# Side-chain swaps in a minibinder against an MPN domain-containing protein

A phenylalanine in a short helical stretch is the landmark of this site on the target, an MPN domain-containing protein from Monodopsidaceae. Near it lie a second, partly nonpolar helix and several charged residues. A 94-residue minibinder faced this surface with two helices.

Target sequence: MVELQALPTLKILLHTAKYPHAEVCGLLLGPVNDVPIIDDAVPLFHHITVGPLMETAFLMVEQYANSEGKRLAGFYHAAAQANGPETHPFMVTLVGKELASHRPDAILLRVKNEALSSRAAVPFEVLPLPGVEGAPKVEPVTVSPRGIQAFDQVSGNGKFAACRSLVDMDEHFDDARRDFRNRHIGDYL

Starting binder: DFRLIRAFKELLLWLIKVHVRRNGSAEESREMVEKIQLNIEYLEDVFEGDEEARALIDELREEVKREFLDELEEQGDEEAAEEVAEAFDELERR

Backbone model:
């Protein structure tokens, strides 16, 4: 059973909302012990990335996780929400393969775009990393209602300030004053 | 662990080469100096209080400055080279 806490839930949903016409991805953090808890997320990309940028981003997230007493636990991915057929998830191939080479026990958290509008379904599912042998273990994910409620509050009625204020690593590299750690997002909880 | 400092150096050097080869303007080159400085400030914050890391970051700053100017001079872009040199001098005066 994977527990996705309120803070990562909010960050992931804001990231997908900020870039609805692009696929997005990021890294998931959890406690250093082996409990299946996700307690933070670090938004990474909304563009197809290159090797030097991806390597630097992983090291930056590792530094952040270590400073917080946490570990890399997985990554998340959302396909573009725009109309049209789903495209091949290049981010899953690139980022997931890199993560699996260092953390073969890491998880993939897929954002279920089809469930976002229904509100009756959990909008996430846990998948095995690409290239890991064996049948995928379908594990239920427990999502904090508090994170989803916070997202609904800050994204409702045409209010986009929280969404615009979310920073991913693409943005941080363009302007390092923009803090990829997004410590301000917790204030919306 | 100083792997992050090395990765940043390689990233910044790569960004400089791309910028110069795309014939970035003198104003865009000055903007690149400011981006470089902001990235270095991030590293300084991460490694606050670490004297060995600070020395490595200082070396990174000098190497990035030298490489940027060398690339611009090799390209023959005197206007951008003057703007970059002036921008670095302004930062060093703070």

All structures and outcomes here came from computation, not from measured binding. Each design carried swaps in the binder and was compared with the incumbent, the best design up to that point, initially the starting binder.

## 1. A7P/N39E

A7P/N39E was predicted to be severely damaging. Binder A7, in helix 1, had rested against target T56, while N39, in helix 2, only grazed target F173 and A176. The variant could not be placed reliably on the target. Proline disrupts helices and glutamate adds charge near an acidic loop, so either swap could have been responsible.

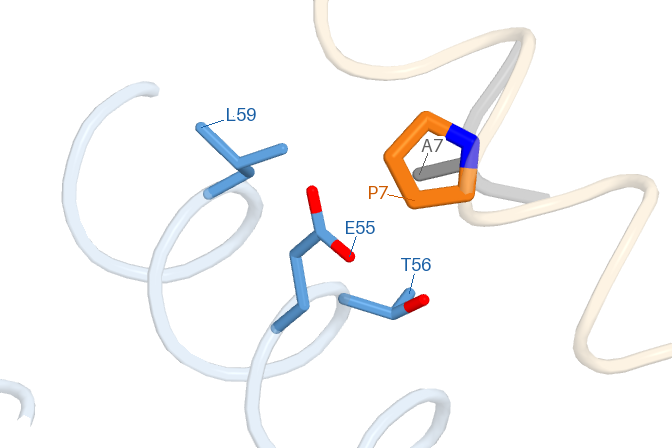
A7P near target E55, T56 and L59, with the old side chain in gray, the new one in orange and target residues in blue. Dashes in these pictures mark polar contacts in a single prediction; the discussion ignores those that don't recur across predictions.

## 2. R3P/L38I

The R3P/L38I pair was predicted to be harmful. Binder R3, at the start of helix 1, had lain against target L59 and formed a salt bridge with E62; binder L38, in helix 2, had met target R177. No dependable complex emerged. Proline removes the charge and reach of arginine, and isoleucine branches closer to the backbone than leucine, but their effects could not be separated.

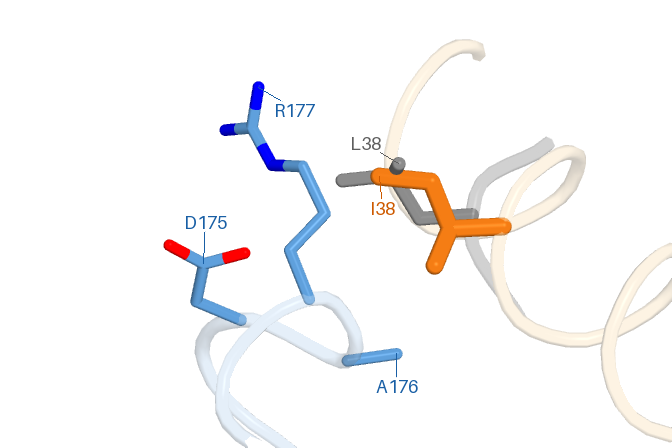
L38I with target D175, A176 and R177.

## 3. L4Y

L4Y was predicted to be very harmful. Binder L4, in helix 1, had nestled among target L59, M60 and Q63, and with tyrosine the binding arrangement became uncertain. A rigid ring with a polar tip may fit this largely nonpolar patch poorly.

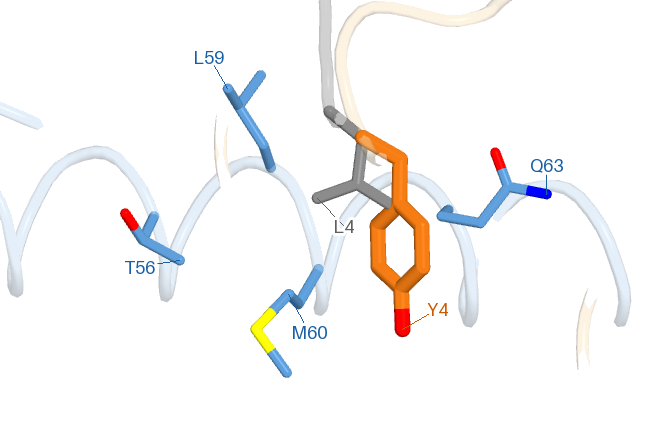
L4Y with target T56, L59, M60 and Q63.

## 4. L38A

For L38A, the predicted effect was damaging. Leucine had reached target R177, whose side chain has a nonpolar stem, and the alanine variant had no well-defined position on the target. A methyl group was probably too short to preserve that contact.

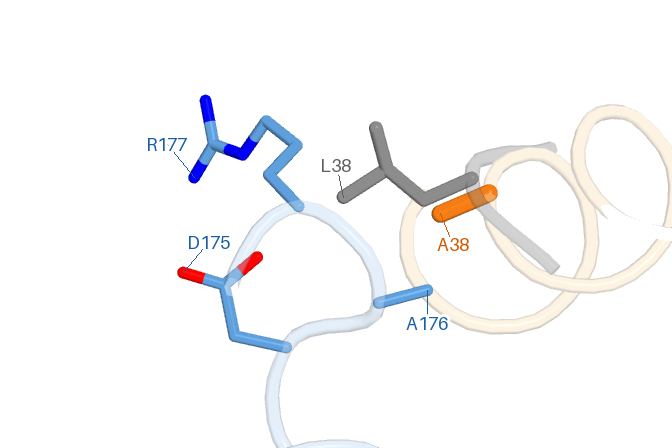
L38A with target D175, A176 and R177.

## 5. F8Y/K35L

Together, F8Y/K35L were predicted to be highly damaging. Binder F8, in helix 1, had touched target T56, M60 and F173, and binder K35, in helix 2, had lain against target D174. No credible complex was obtained. A hydroxyl entering a nonpolar patch, or leucine replacing a positive charge beside aspartate, could each have been costly.

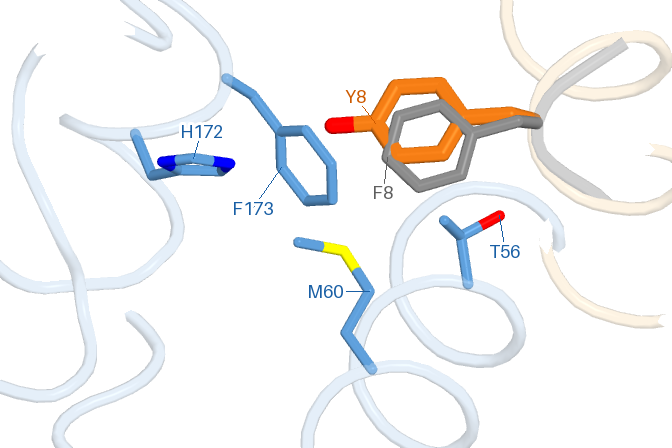
F8Y with target T56, M60, H172 and F173.

## 6. R3F

R3F was predicted to be strongly harmful, and it left the binder without a reliable placement. Phenylalanine could in principle cover target L59, but it cannot pair with E62. This edge of the site may prefer a flexible, charged side chain to a ring.

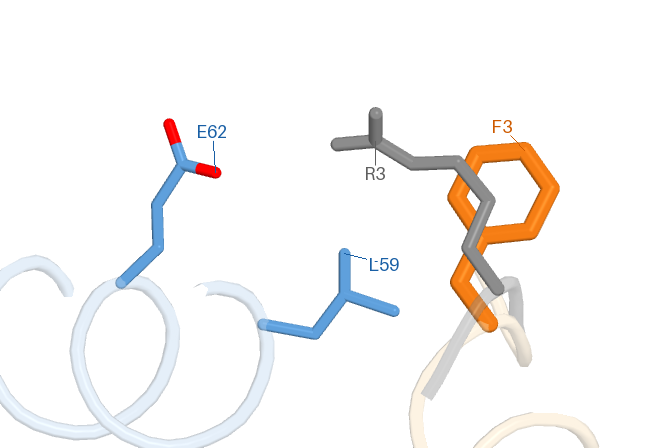
R3F with target L59 and E62.

## 7. L4W/N39I

The prediction for L4W/N39I was severely damaging. The complex was too uncertain for new contacts to be assigned. Tryptophan, like tyrosine, may have been too bulky beside target L59, M60 and Q63, although the loss of the binder's polar N39 near target F173 could also have contributed.

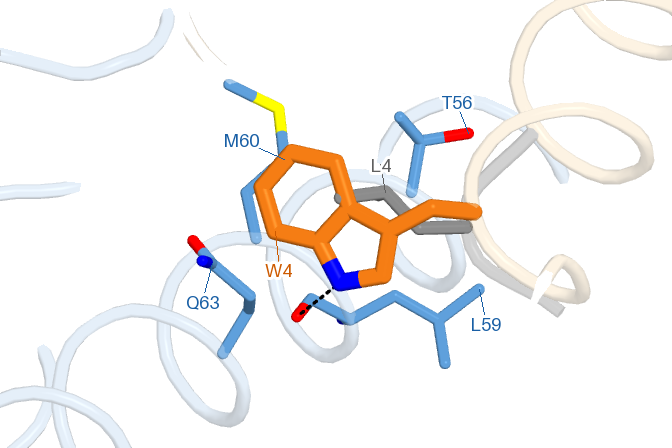
L4W with target T56, L59, M60 and Q63.

## 8. L4M/L38D

L4M/L38D was predicted to be very harmful, again with no trustworthy complex. Methionine is a mild replacement for the leucine facing target L59 and M60. Aspartate might have paired with target R177, but it is short and would also sit near the acidic D175. Neither swap could be blamed individually.

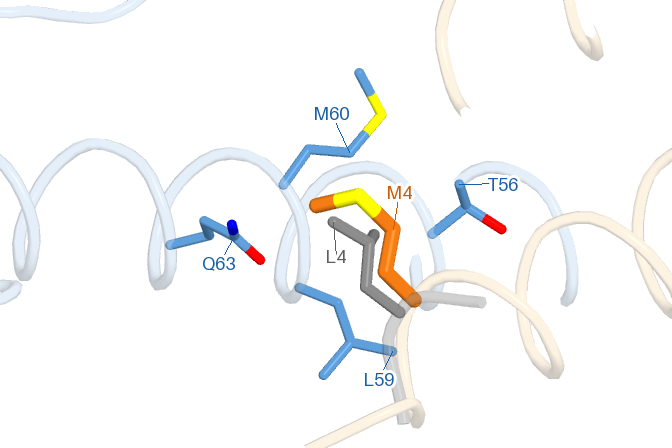
L4M with target T56, L59, M60 and Q63.

## 9. L15K

L15K was predicted to be helpful and became the incumbent. Neither leucine nor lysine at this helix 1 position touched the target consistently, so direct contacts did not explain the gain. A positive charge may have complemented the acidic target surface from a distance.

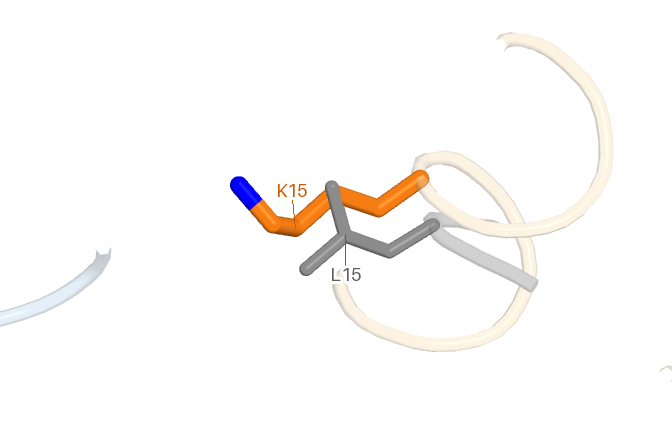
L15K, with no target residue close enough to be drawn.

## 10. R3Y

On the L15K background, R3Y was predicted to be highly damaging. Binder R3 now lay against target L59 without a steady salt bridge, yet replacing it still left the complex unresolved. As with phenylalanine, a ring seemed a poor substitute for arginine's flexible chain and charge.

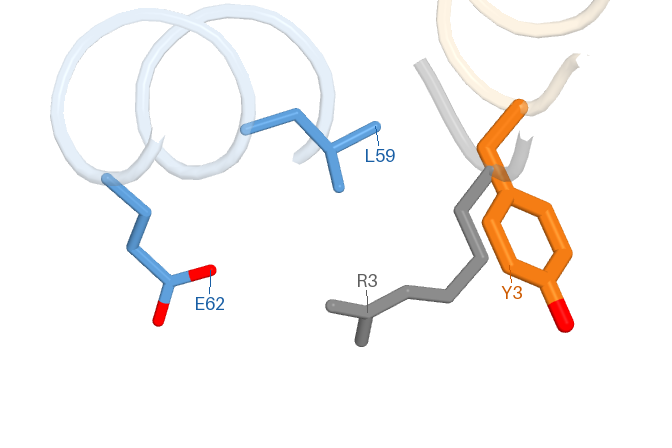
R3Y with target L59 and E62.

## 11. L11F

The L11F swap was predicted to be harmful. Binder L11, in helix 1, had bridged target P52, L53, T56 and F173. Phenylalanine kept L53 and F173 but lost P52 and T56, suggesting that a flat, rigid ring followed this surface less well than an aliphatic chain.

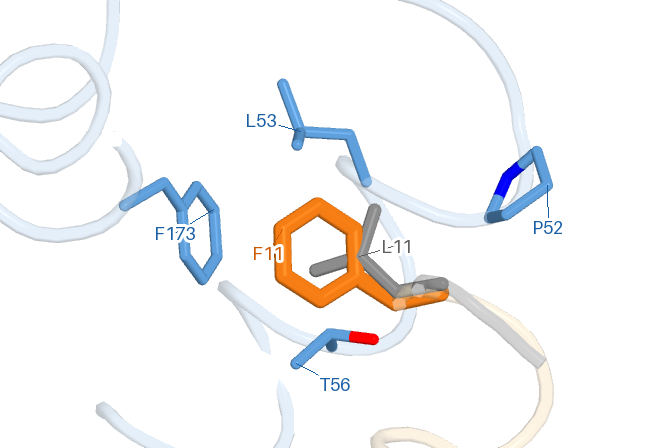
L11F with target P52, L53, T56 and F173.

## 12. L38I

On its own, L38I was predicted to be severely damaging. Leucine had leaned on target R177, whereas its isomer gave no dependable complex. Hydrophobicity alone was evidently insufficient: branching next to the backbone may have shortened the reach or strained helix 2.

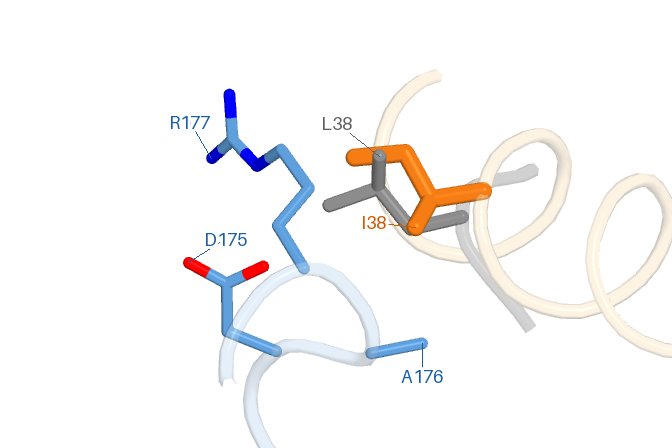
L38I with target D175, A176 and R177.

## 13. A7L/W14I

A7L/W14I was predicted to be very harmful. Binder A7 had sat close enough to target T56 for a backbone hydrogen bond, and binder W14, further along helix 1, had covered target V50. The variant's placement was uncertain. Leucine may have crowded the close approach, isoleucine may have fallen short of V50, or both.

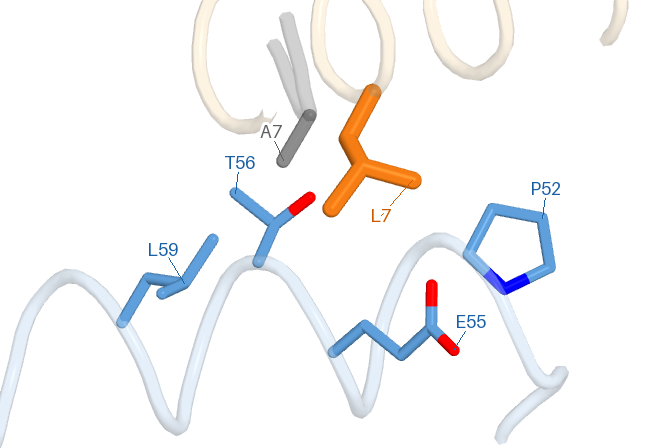
A7L with target P52, E55, T56 and L59.

## 14. L11M

L11M was predicted to be strongly advantageous and took over as the incumbent. Methionine retained target L53, T56 and F173, though not P52. Binder W14 gained contact with target P52 and L53, and binder K15 formed a salt bridge with target D174. Meanwhile, binder K35 lost its bridge to D174, and binder V46 left target Q63. The flexible, unbranched methionine probably let helix 1 settle more favorably than leucine or phenylalanine had.

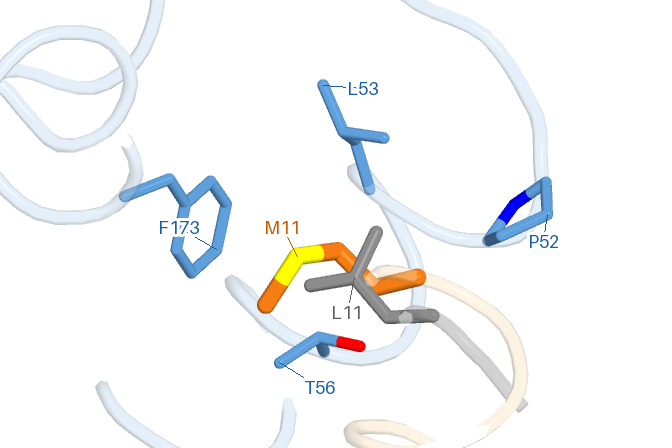
L11M with target P52, L53, T56 and F173.

## 15. Y42F

Y42F was predicted to be harmless but offered no clear gain, so the incumbent stayed. At this helix 2 position, both rings lay against target M60, H172 and F180. The tyrosine hydroxyl appeared dispensable.

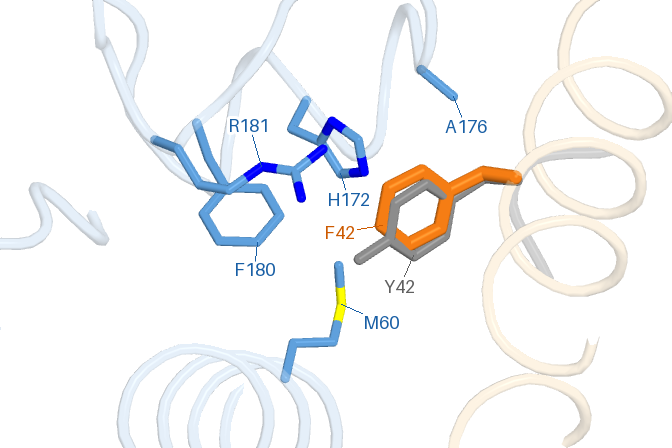
Y42F with target M60, H172, A176, F180 and R181.

## 16. E10R/K35S

The combination E10R/K35S was predicted to be advantageous and was carried forward. Binder E10, in helix 1, had only brushed target P52, whereas arginine formed a salt bridge with target E55. Binder K35 had rested against target D174; serine instead hydrogen-bonded to the backbone of F173 and D174. Binder L38 also gained contact with target D175. Both the charge reversal and the small hydrogen-bond donor made chemical sense, but neither was tested alone.

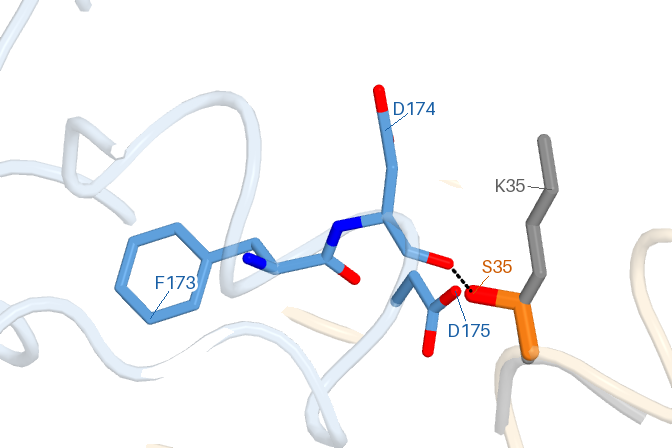
K35S with target F173, D174 and D175.

## 17. L38Y/Y42E

L38Y/Y42E was predicted to be tolerated, performing about as well as the incumbent, which was retained. Binder Y38 lost target D175 but kept R177 and added a hydrogen bond to it. Binder E42 kept target M60 and H172, hydrogen-bonding to the latter, but lost F180.

Elsewhere, binder K15 traded its bridge to target D174 for a hydrogen bond to the F173 backbone, and binder S35 lost its own bond to that backbone. Binder M11 gave up a contact with target P52 that it had in the incumbent. Gains and losses may have balanced.

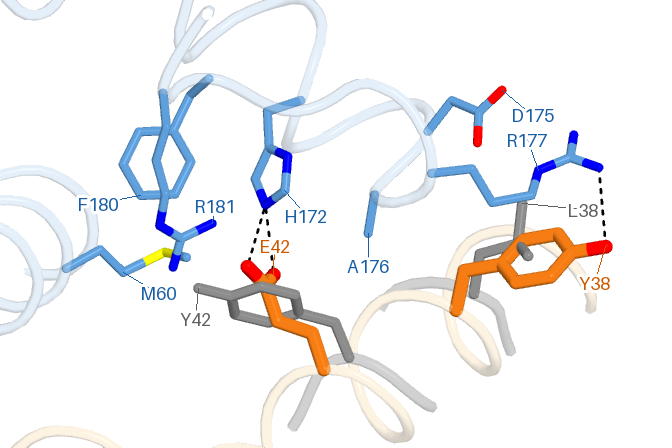
Y42E and L38Y with target M60, H172, D175, A176, R177, F180 and R181.

## 18. F8Y

By itself, F8Y was predicted to be harmless, with no clear benefit, and was not kept. Tyrosine met target T56 and M60 just as phenylalanine did. This cast suspicion on K35L in design 5, although the binder had since changed and its F8 no longer touched target F173.

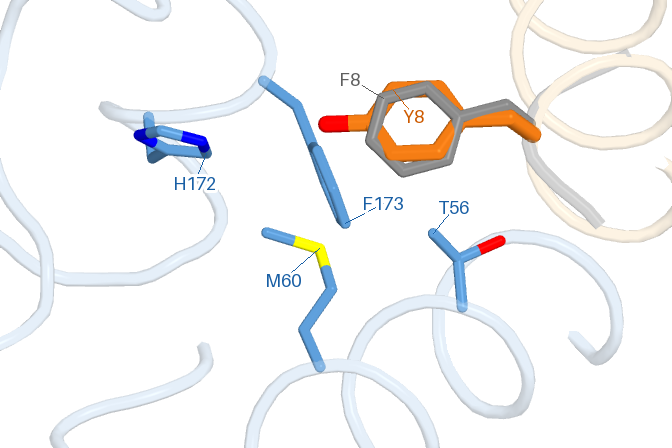
F8Y with target T56, M60, H172 and F173.

## The best design

Design 16, carrying E10R/L11M/L15K/K35S, was the best overall. It was predicted to be far better than the starting binder, and its interface was modelled with confidence.

Final binder: DFRLIRAFKRMLLWKIKVHVRRNGSAEESREMVESIQLNIEYLEDVFEGDEEARALIDELREEVKREFLDELEEQGDEEAAEEVAEAFDELERR

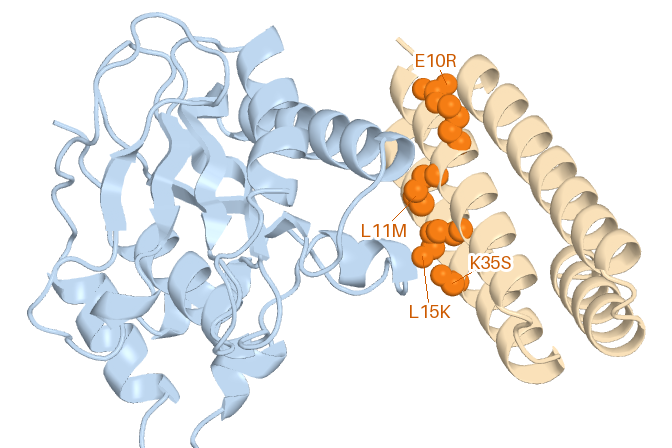
The whole final complex, with the target in pale blue, the binder in pale orange and the side chains that differ from the start as orange spheres.

## What the predictions favor

The predictions favored a closely fitted nonpolar center on binder helix 1. Methionine at position 11, spanning target P52, L53, T56 and F173, outperformed leucine, while phenylalanine did worse. Around it, the best design kept R3 and L4 against target L59, a small A7 against E55 and T56, and W14 over V50, P52 and L53. Position 8 accepted phenylalanine or tyrosine against target T56 and M60.

At the rim, the predictions favored positive charge facing acidic residues: binder K15 with target D174, and R10 with E55. R10 was introduced together with S35, which, like binder N39, hydrogen-bonded to the target backbone around F173. On helix 2, leucine suited position 38 beside target R177, and tyrosine was tolerated there when paired with Y42E. Position 42, facing target M60, H172 and F180, was comparatively permissive.

The clearest swaps to avoid were aromatic rings at binder positions 3, 4 and 11, and alanine or isoleucine at 38. Proline in helix 1, a larger residue at 7, a smaller one at 14, leucine at 35, aspartate at 38 and replacements of N39 also warranted caution, though each was tested only alongside another swap.